# GUN4-like domain-containing protein: a minibinder worked swap by swap

Target, GUN4-like domain-containing protein from Planktothrix: MSEVELLSDINANYTKLQQFLNDQQWQDANRETFTLIYKIANQKRGFLEQKSIYLLPCRDLCTIDQLWINASQEHFGFSIQAQILEKIMNDKNIDSQWYNEHLGVKIGWRIPKGGFVRYKDLIFDLSAPMGHLPCLMPEGEQWKNNNLYSEIGKIFCFLEKFEHCDYLGLCEQNRYQKVWMKNRFSTSV

Starting binder, 65 residues: MKVKLIKYFILPSDKGYQVGAFVNYEDDNGKELRKWKRSLEPKKNEKEALKEAKKILKELKKEFK

Computed backbone of the complex, before any changes:
């Protein structure tokens, strides 16, 4: 399979994102993803509110995710991040109060036994940990402690959103998500 | 219907702490599903968040008896 279907419920244009990803221009792809999501959510400034994630059109979200998954050979993507979170949630040895810290280390947004990094510390290439991108934190100094701690909660929202979109049958073109949604809680080796 | 795992969660947000619980279950056809239950409003601090999360967990457990 060499092409991603560019489905949209709102006639959004994903050609620019697709080109950045195909050319492995990861930071440009991340910036375009930020722009697209904020525009789709009609978010004016600041942080993308968690409630806005639930209102994203399913086909558009799944198109963006599929583009990231295909271009990165399943290394980056919102659904990659959500699946990593799901594995942490399913681990009986991980206390619920530490989910954010464990996820942060796993996707490279937190230094082990240290703090959460800032946008400028993100790694925009495939040497980054699995699930490191995309990241919706705004660039630059928009507030004092511009670190990724508060961005972790959005991954929880994306997980719930993907579950909802799958229930509605609105992500059929995203084969990665379909395989994932069939085998959520198995205890395979 | 078969319950596989049920836990509370507390997550940071730009407006405090969003809290809730989730249940992983298997429906009568063997499909693996999750249900979420969240507070309507964020909590100001971790102590209030934990208290509410545990309350929501109890409510969800009753629903999935």

Every structure, contact and outcome below is computed; nothing here has been measured in an experiment.

## D14Y

D14 sits in a loop of the binder, just after strand 1, and has no steady contact with the target. For predicted binding, is swapping it for tyrosine an upgrade or a downgrade?

An upgrade, by the model's reckoning, and Y14 joins the parent sequence. The new side chain packs on the target's F47 and S150 and hydrogen-bonds to E151. A likely reason is that an aromatic ring gives F47 a greasy partner, which a small charged aspartate cannot.

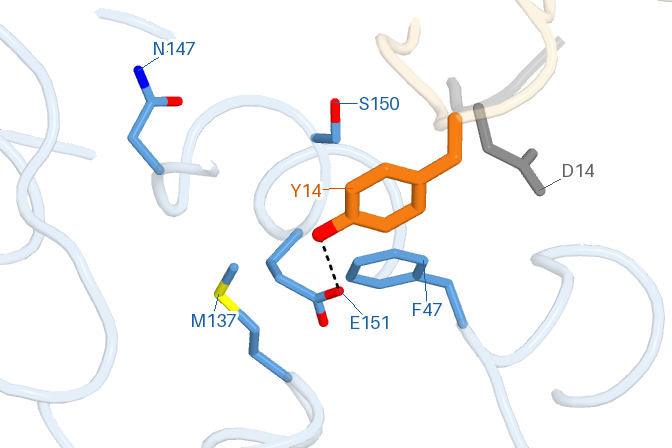
Close-up of D14Y, with the old side chain in gray, the new one in orange and target residues F47, M137, N147, S150 and E151 in blue. These views use one predicted model apiece and draw its polar contacts as dashes; a bond that most other predictions lack is treated as absent in the text.

## R34K

R34, in the middle of strand 3, packs on the target's E86, M89 and F185, forms salt bridges with E86 and E163, and hydrogen-bonds to N90. The target's R184, a like charge, is also close. Does the lysine variant outperform the parent sequence in predicted binding?

No, it is predicted to underperform by a large margin, so R34 stays. K34 keeps both salt bridges and the packing on F185, but loses the hydrogen bond to N90 and the packing on E86 and M89. Charge alone therefore seems not to be enough; arginine's larger head group probably matters because it can serve several neighbors at once.

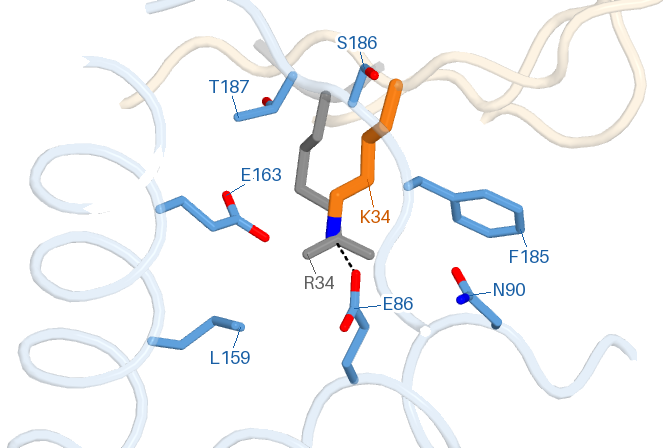
Close-up of R34K with target residues E86, N90, L159, E163, F185, S186 and T187.

## L11I/S13A

Both residues are in strand 1. L11 packs on the target's G153 and F156, while S13 only grazes Q50 and S150. Should we expect this pair of swaps to leave predicted binding intact, or to change it?

To change it, for the better; both swaps enter the parent sequence. Yet I11 packs on the same two residues as before, A13 grazes the same two, and a salt bridge from the binder's K15 to the target's E49 disappears. The contacts do not explain the gain, and this round cannot divide it between the two swaps.

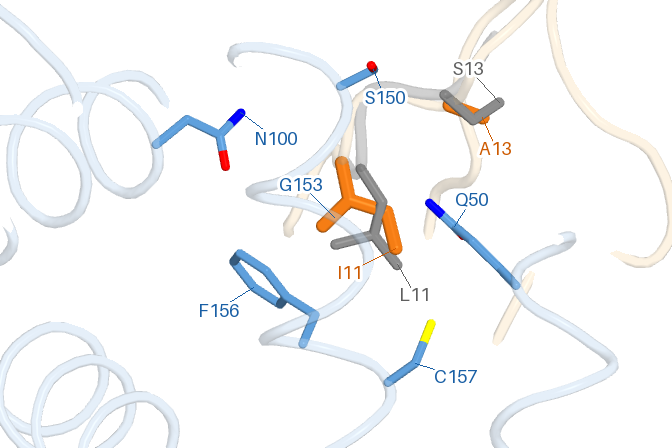
Close-up of L11I and S13A with target residues Q50, N100, S150, G153, F156 and C157.

## P12S/Y14D/F22L/L33Y

P12, in strand 1, makes a backbone hydrogen bond to the target's Q50 and packs on Y149 and S150. Y14 packs on F47 and W143, F22 in strand 2 packs on M89, and L33 in strand 3 lightly meets F185. With all four swapped together, which is predicted to bind more tightly, the variant or the parent sequence?

The parent sequence, so none of the four is kept. The variant is not short of polar contacts: S12 hydrogen-bonds to N100 and to the backbone of Y149 and G153, and D14 gains a salt bridge with K154. But D14 no longer packs on F47 or W143, Y33 finds no steady partner, and the whole binder shifts in its modelled position. Lost nonpolar packing may outweigh the new polar bonds, though no single swap can be blamed.

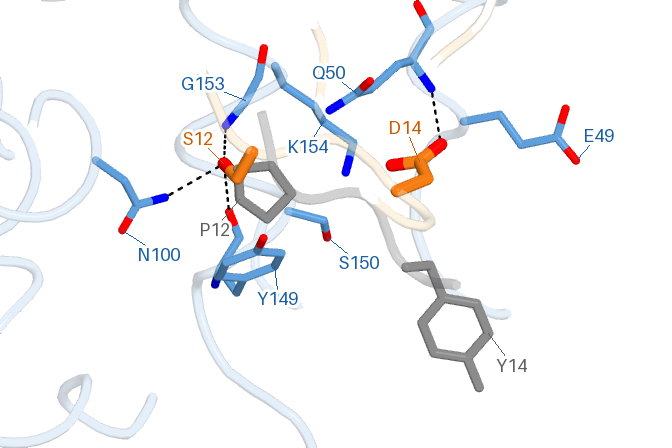
Close-up of P12S and Y14D with target residues E49, Q50, N100, Y149, S150, G153 and K154.

## Y8Q/F9Y

In strand 1, Y8 makes a backbone hydrogen bond to the target's S96 and packs on it, while its neighbor F9 packs on F156. Is the double swap an upgrade or a downgrade for predicted binding?

A downgrade, and the parent sequence is unchanged. Y9 still packs on F156, but Q8 hardly meets S96 and its backbone bond there is gone, as is the one from I10 to N100. Weaker pairing along this strand is a plausible cause, although the two swaps are not separated.

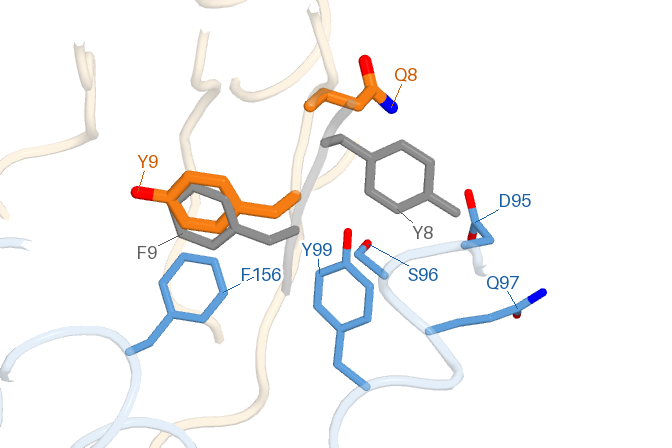
Close-up of Y8Q and F9Y with target residues D95, S96, Q97, Y99 and F156.

## E32K

E32 lies in strand 3, where it packs on the target's F185. Does reversing its charge with lysine outperform the parent sequence in predicted binding?

No, the two are predicted to perform about alike, and E32 remains. K32 packs on F185 just as E32 does. That shared contact may be why the charge reversal costs so little: both side chains have a carbon stem that can lie against a ring.

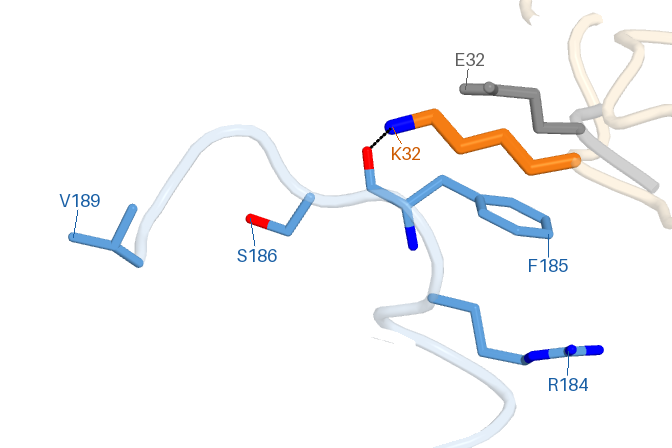
Close-up of E32K with target residues R184, F185, S186 and V189.

## R38T

R38, further along strand 3, hydrogen-bonds to the target's Y54 and forms a salt bridge with E160. Should we expect a short, uncharged threonine to leave predicted binding intact, or to change it?

To leave it about intact; R38 stays in the parent sequence. T38 gives up the salt bridge but still hydrogen-bonds to E160. Elsewhere, the binder's Q18 now hydrogen-bonds to Q50 and Y54, and L40 packs on Y54. These replacements may offset what is lost.

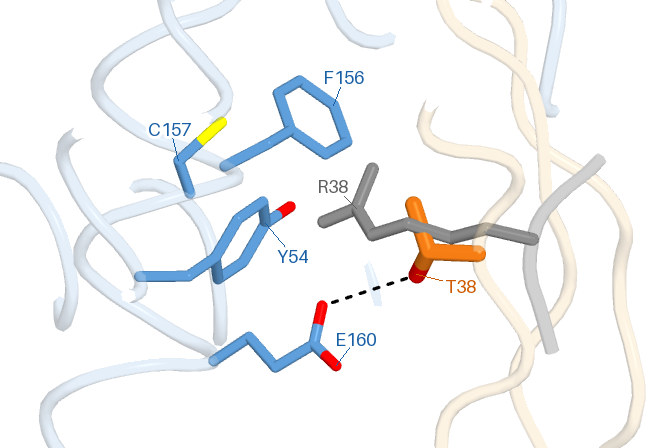
Close-up of R38T with target residues Y54, F156, C157 and E160.

## Q18I

Q18, in strand 2, merely brushes the target's Q50. Compare the isoleucine variant with the parent sequence: which is predicted to bind more tightly?

Neither; they look about equivalent, and Q18 stays. I18 does pack on F156, a sensible match of nonpolar surfaces, but R34 loses its packing on M89 in the same model. One may cancel the other.

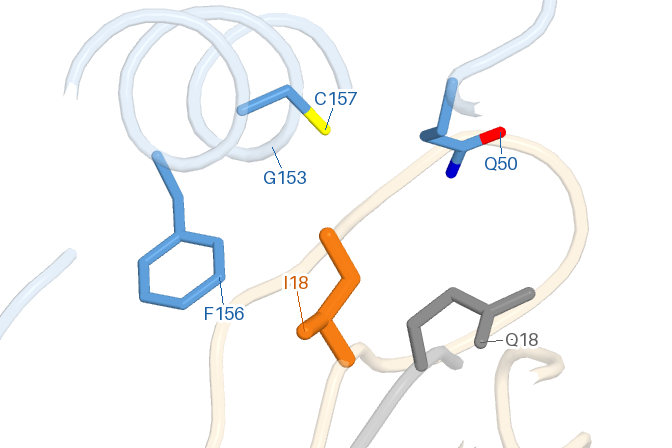
Close-up of Q18I with target residues Q50, G153, F156 and C157.

## I11F/E32K

I11 packs on the target's G153 and F156 from strand 1, and E32 packs on F185 from strand 3. Is enlarging the first and reversing the charge of the second an upgrade or a downgrade in predicted binding?

Neither; it is roughly a sideways move, and the parent sequence stands. F11 packs on the same G153 and F156, and K32 on the same F185. With the contacts unchanged, a similar prediction is unsurprising: the larger ring fits here but reaches nothing new.

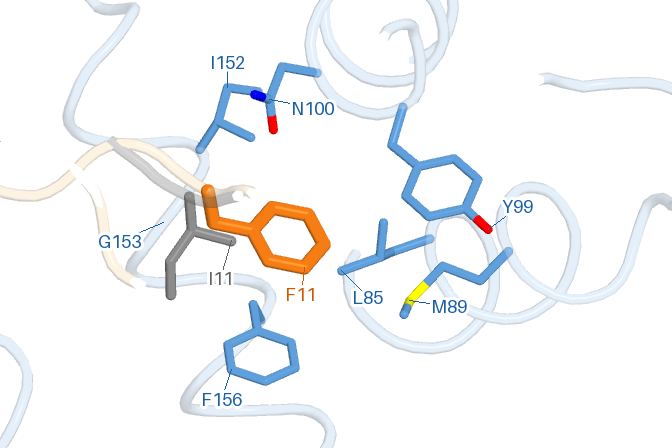
Close-up of I11F with target residues L85, M89, Y99, N100, I152, G153 and F156.

## K4R/K7P/I10Q/E32R

Three of these are in strand 1. K4 has no steady contact, K7 hydrogen-bonds to the backbone of the target's I94, and I10 makes a backbone hydrogen bond to N100. The fourth, E32 in strand 3, packs on F185. Does the quadruple variant outperform the parent sequence in predicted binding?

No, it is predicted to fall far short, and all four are dropped. Q10 keeps the backbone bond to N100, and R32 adds a hydrogen bond to the backbone of F185. P7, however, touches nothing steadily, and L5 and Y8 lose their packing on N90 and S96. Proline has no charged, hydrogen-bonding side chain to replace lysine's, which probably contributes, but the round does not isolate it.

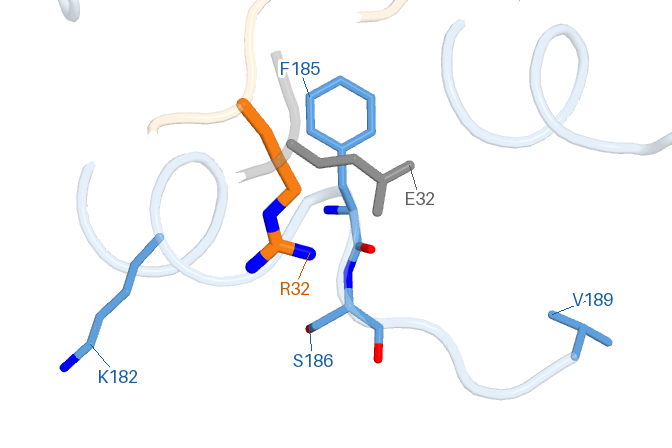
Close-up of E32R with target residues K182, F185, S186 and V189.

## I10V/P12I

I10 makes a backbone hydrogen bond to the target's N100. P12 makes one to Q50 and also packs on Y149 and S150. Should we expect these two strand 1 swaps to leave predicted binding intact, or to change it?

To change it, much for the worse; I10 and P12 stay. Both backbone bonds vanish, V10 only skims S96 and Q97, and I12 keeps Y149 but not S150. K7 gains several hydrogen bonds, evidently without making up the difference. The lost backbone bonds are the likeliest reason, with the two swaps' shares unknown.

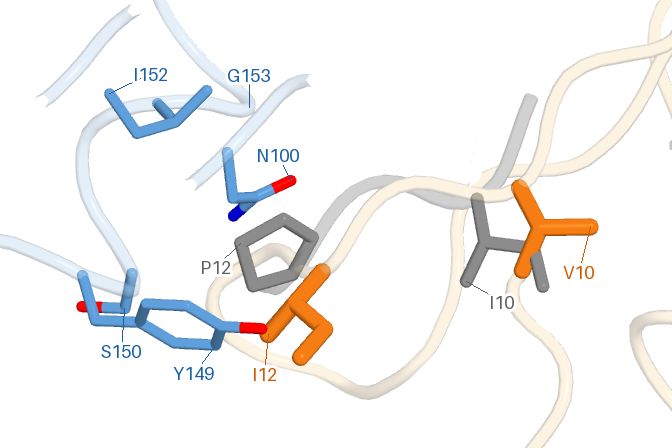
Close-up of P12I and I10V with target residues N100, Y149, S150, I152 and G153.

## K4R/F22G

K4 has no steady contact with the target, whereas F22, in strand 2, packs on M89. With arginine at 4 and glycine at 22, which is predicted to bind more tightly, the variant or the parent sequence?

The parent sequence, by a wide margin, so neither swap is kept. R4 is as idle as K4 was. G22 has no side chain to cover M89, and backbone bonds from I10 and P12 to the target are lost too. The missing aromatic ring is a reasonable suspect, though the swaps were made together.

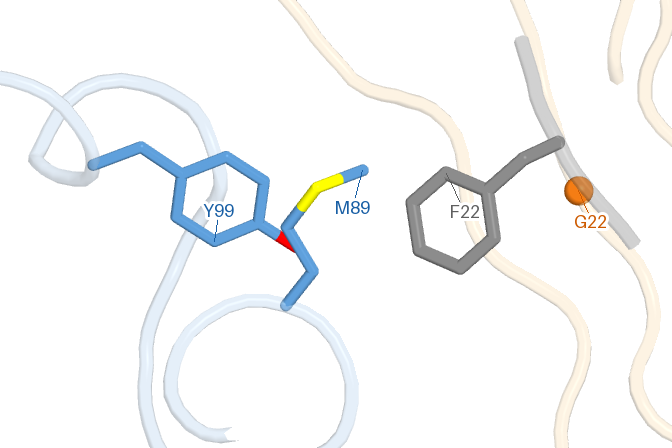
Close-up of F22G with target residues M89 and Y99.

## I11L

I11 packs on the target's G153 and F156. Leucine has the same atoms, branched differently. Is this single swap an upgrade or a downgrade in predicted binding?

A downgrade, and I11 stays. L11 packs on the same two residues, W36 even gains packing on F156, and Y8 loses its packing on S96. The contacts give no clear reason. Still, with A13 and Y14 in place, the prediction prefers isoleucine to leucine here.

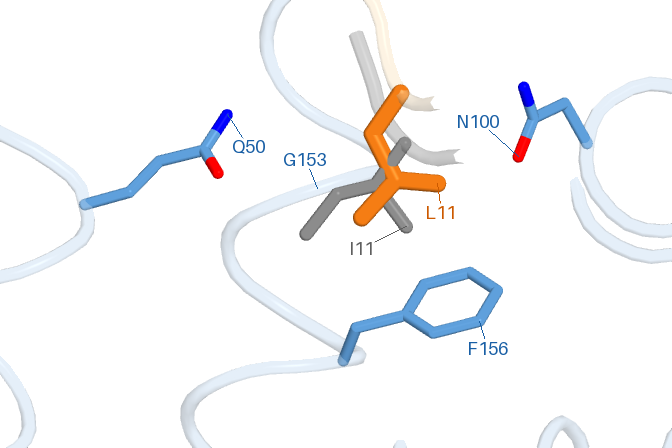
Close-up of I11L with target residues Q50, N100, G153 and F156.

## Y8F/R34K

Y8 bonds through its backbone to the target's S96 and packs on it. R34 packs on E86, M89 and F185, bridges to E86 and E163, and hydrogen-bonds to N90. Does the double variant outperform the parent sequence in predicted binding?

No, it is predicted to do far worse, and both residues stay. K34 holds the two salt bridges but again loses N90, and F8 barely meets S96. The binder also shifts, dropping the backbone bonds of I10 and P12. R34K was heavily penalized by itself earlier, so it probably accounts for much of this; the effect of Y8F remains unclear.

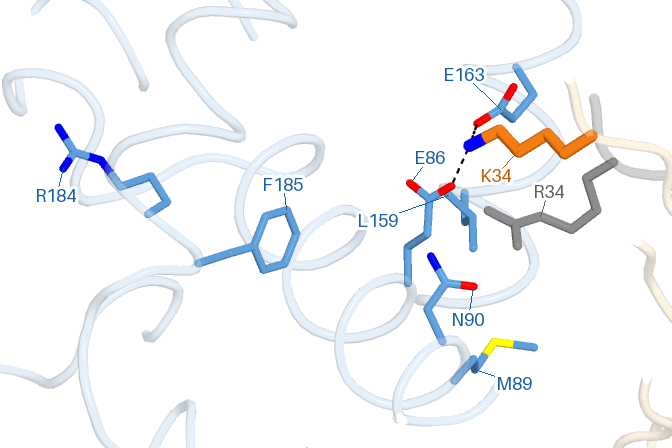
Close-up of R34K with target residues E86, M89, N90, L159, E163, R184 and F185.

## I11F/Q18I/E32K/R38Y

I11 packs on the target's G153 and F156, Q18 brushes Q50, E32 packs on F185, and R38 holds Y54 and E160. Should we expect swapping all four to leave predicted binding intact, or to change it?

To change it, for the better; all four enter the parent sequence. F11 now packs on L85, M89, Y99, I152 and F156, and I18 on Q50, G153 and F156. K32 stays on F185, while Y38 packs on F156 and E160 and hydrogen-bonds to E160. A broader nonpolar patch around F156 is the likely reason. Q18I alone and I11F/E32K as a pair were about neutral, so the gain may come from R38Y or from the combination.

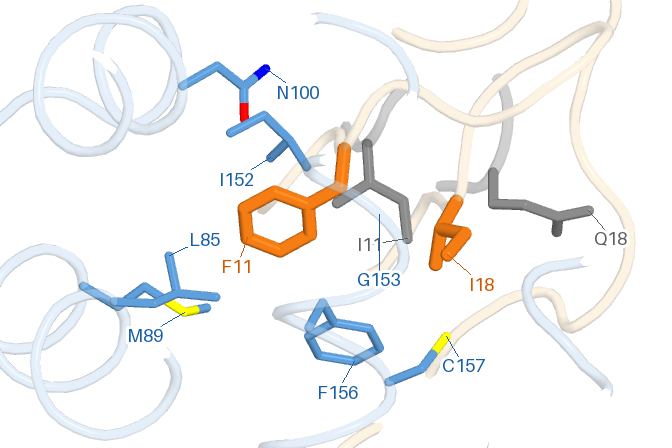
Close-up of I11F and Q18I with target residues L85, M89, N100, I152, G153, F156 and C157.

## The best design

The last variant is the best overall, predicted to bind far better than the starting design. It differs from the start by L11F, S13A, D14Y, Q18I, E32K and R38Y.

Final binder: MKVKLIKYFIFPAYKGYIVGAFVNYEDDNGKKLRKWKYSLEPKKNEKEALKEAKKILKELKKEFK

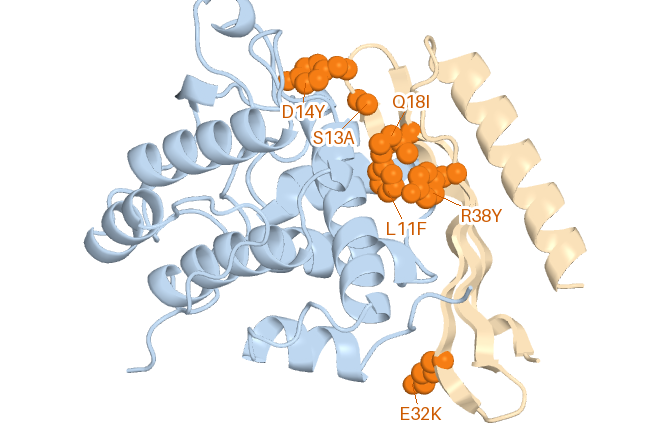
The whole final complex, with the target in pale blue, the binder in pale orange and the side chains that differ from the start as orange spheres.

## What this target wants from a binder

The predictions favor a nonpolar core against the target's M89 and F156. Position 11 needs a nonpolar side chain: isoleucine beats leucine, and phenylalanine works within the final set. Position 22 appears to want its phenylalanine, since glycine appears only in a far weaker variant. Isoleucine at 18 and tyrosine at 38 suit the final core, but 18 also accepts glutamine, and 38 accepts arginine or threonine, at little predicted cost.

Around that core, position 34 has the clearest demand: arginine, facing E86, E163 and N90. Lysine keeps the charge, yet fares far worse. Lysine at 7 supplies hydrogen bonds to the target's backbone, and proline there is best avoided, though it was tried only among other swaps. Tyrosine at 14 is favored over the original aspartate for its packing on F47.

The edge of strand 1 deserves caution. Y8, I10 and P12 make backbone bonds to S96, N100 and Q50 or G153, and the variants that disturb them tend to lose, although always with swaps made together. Position 32 is more forgiving: glutamate and lysine both rest on F185.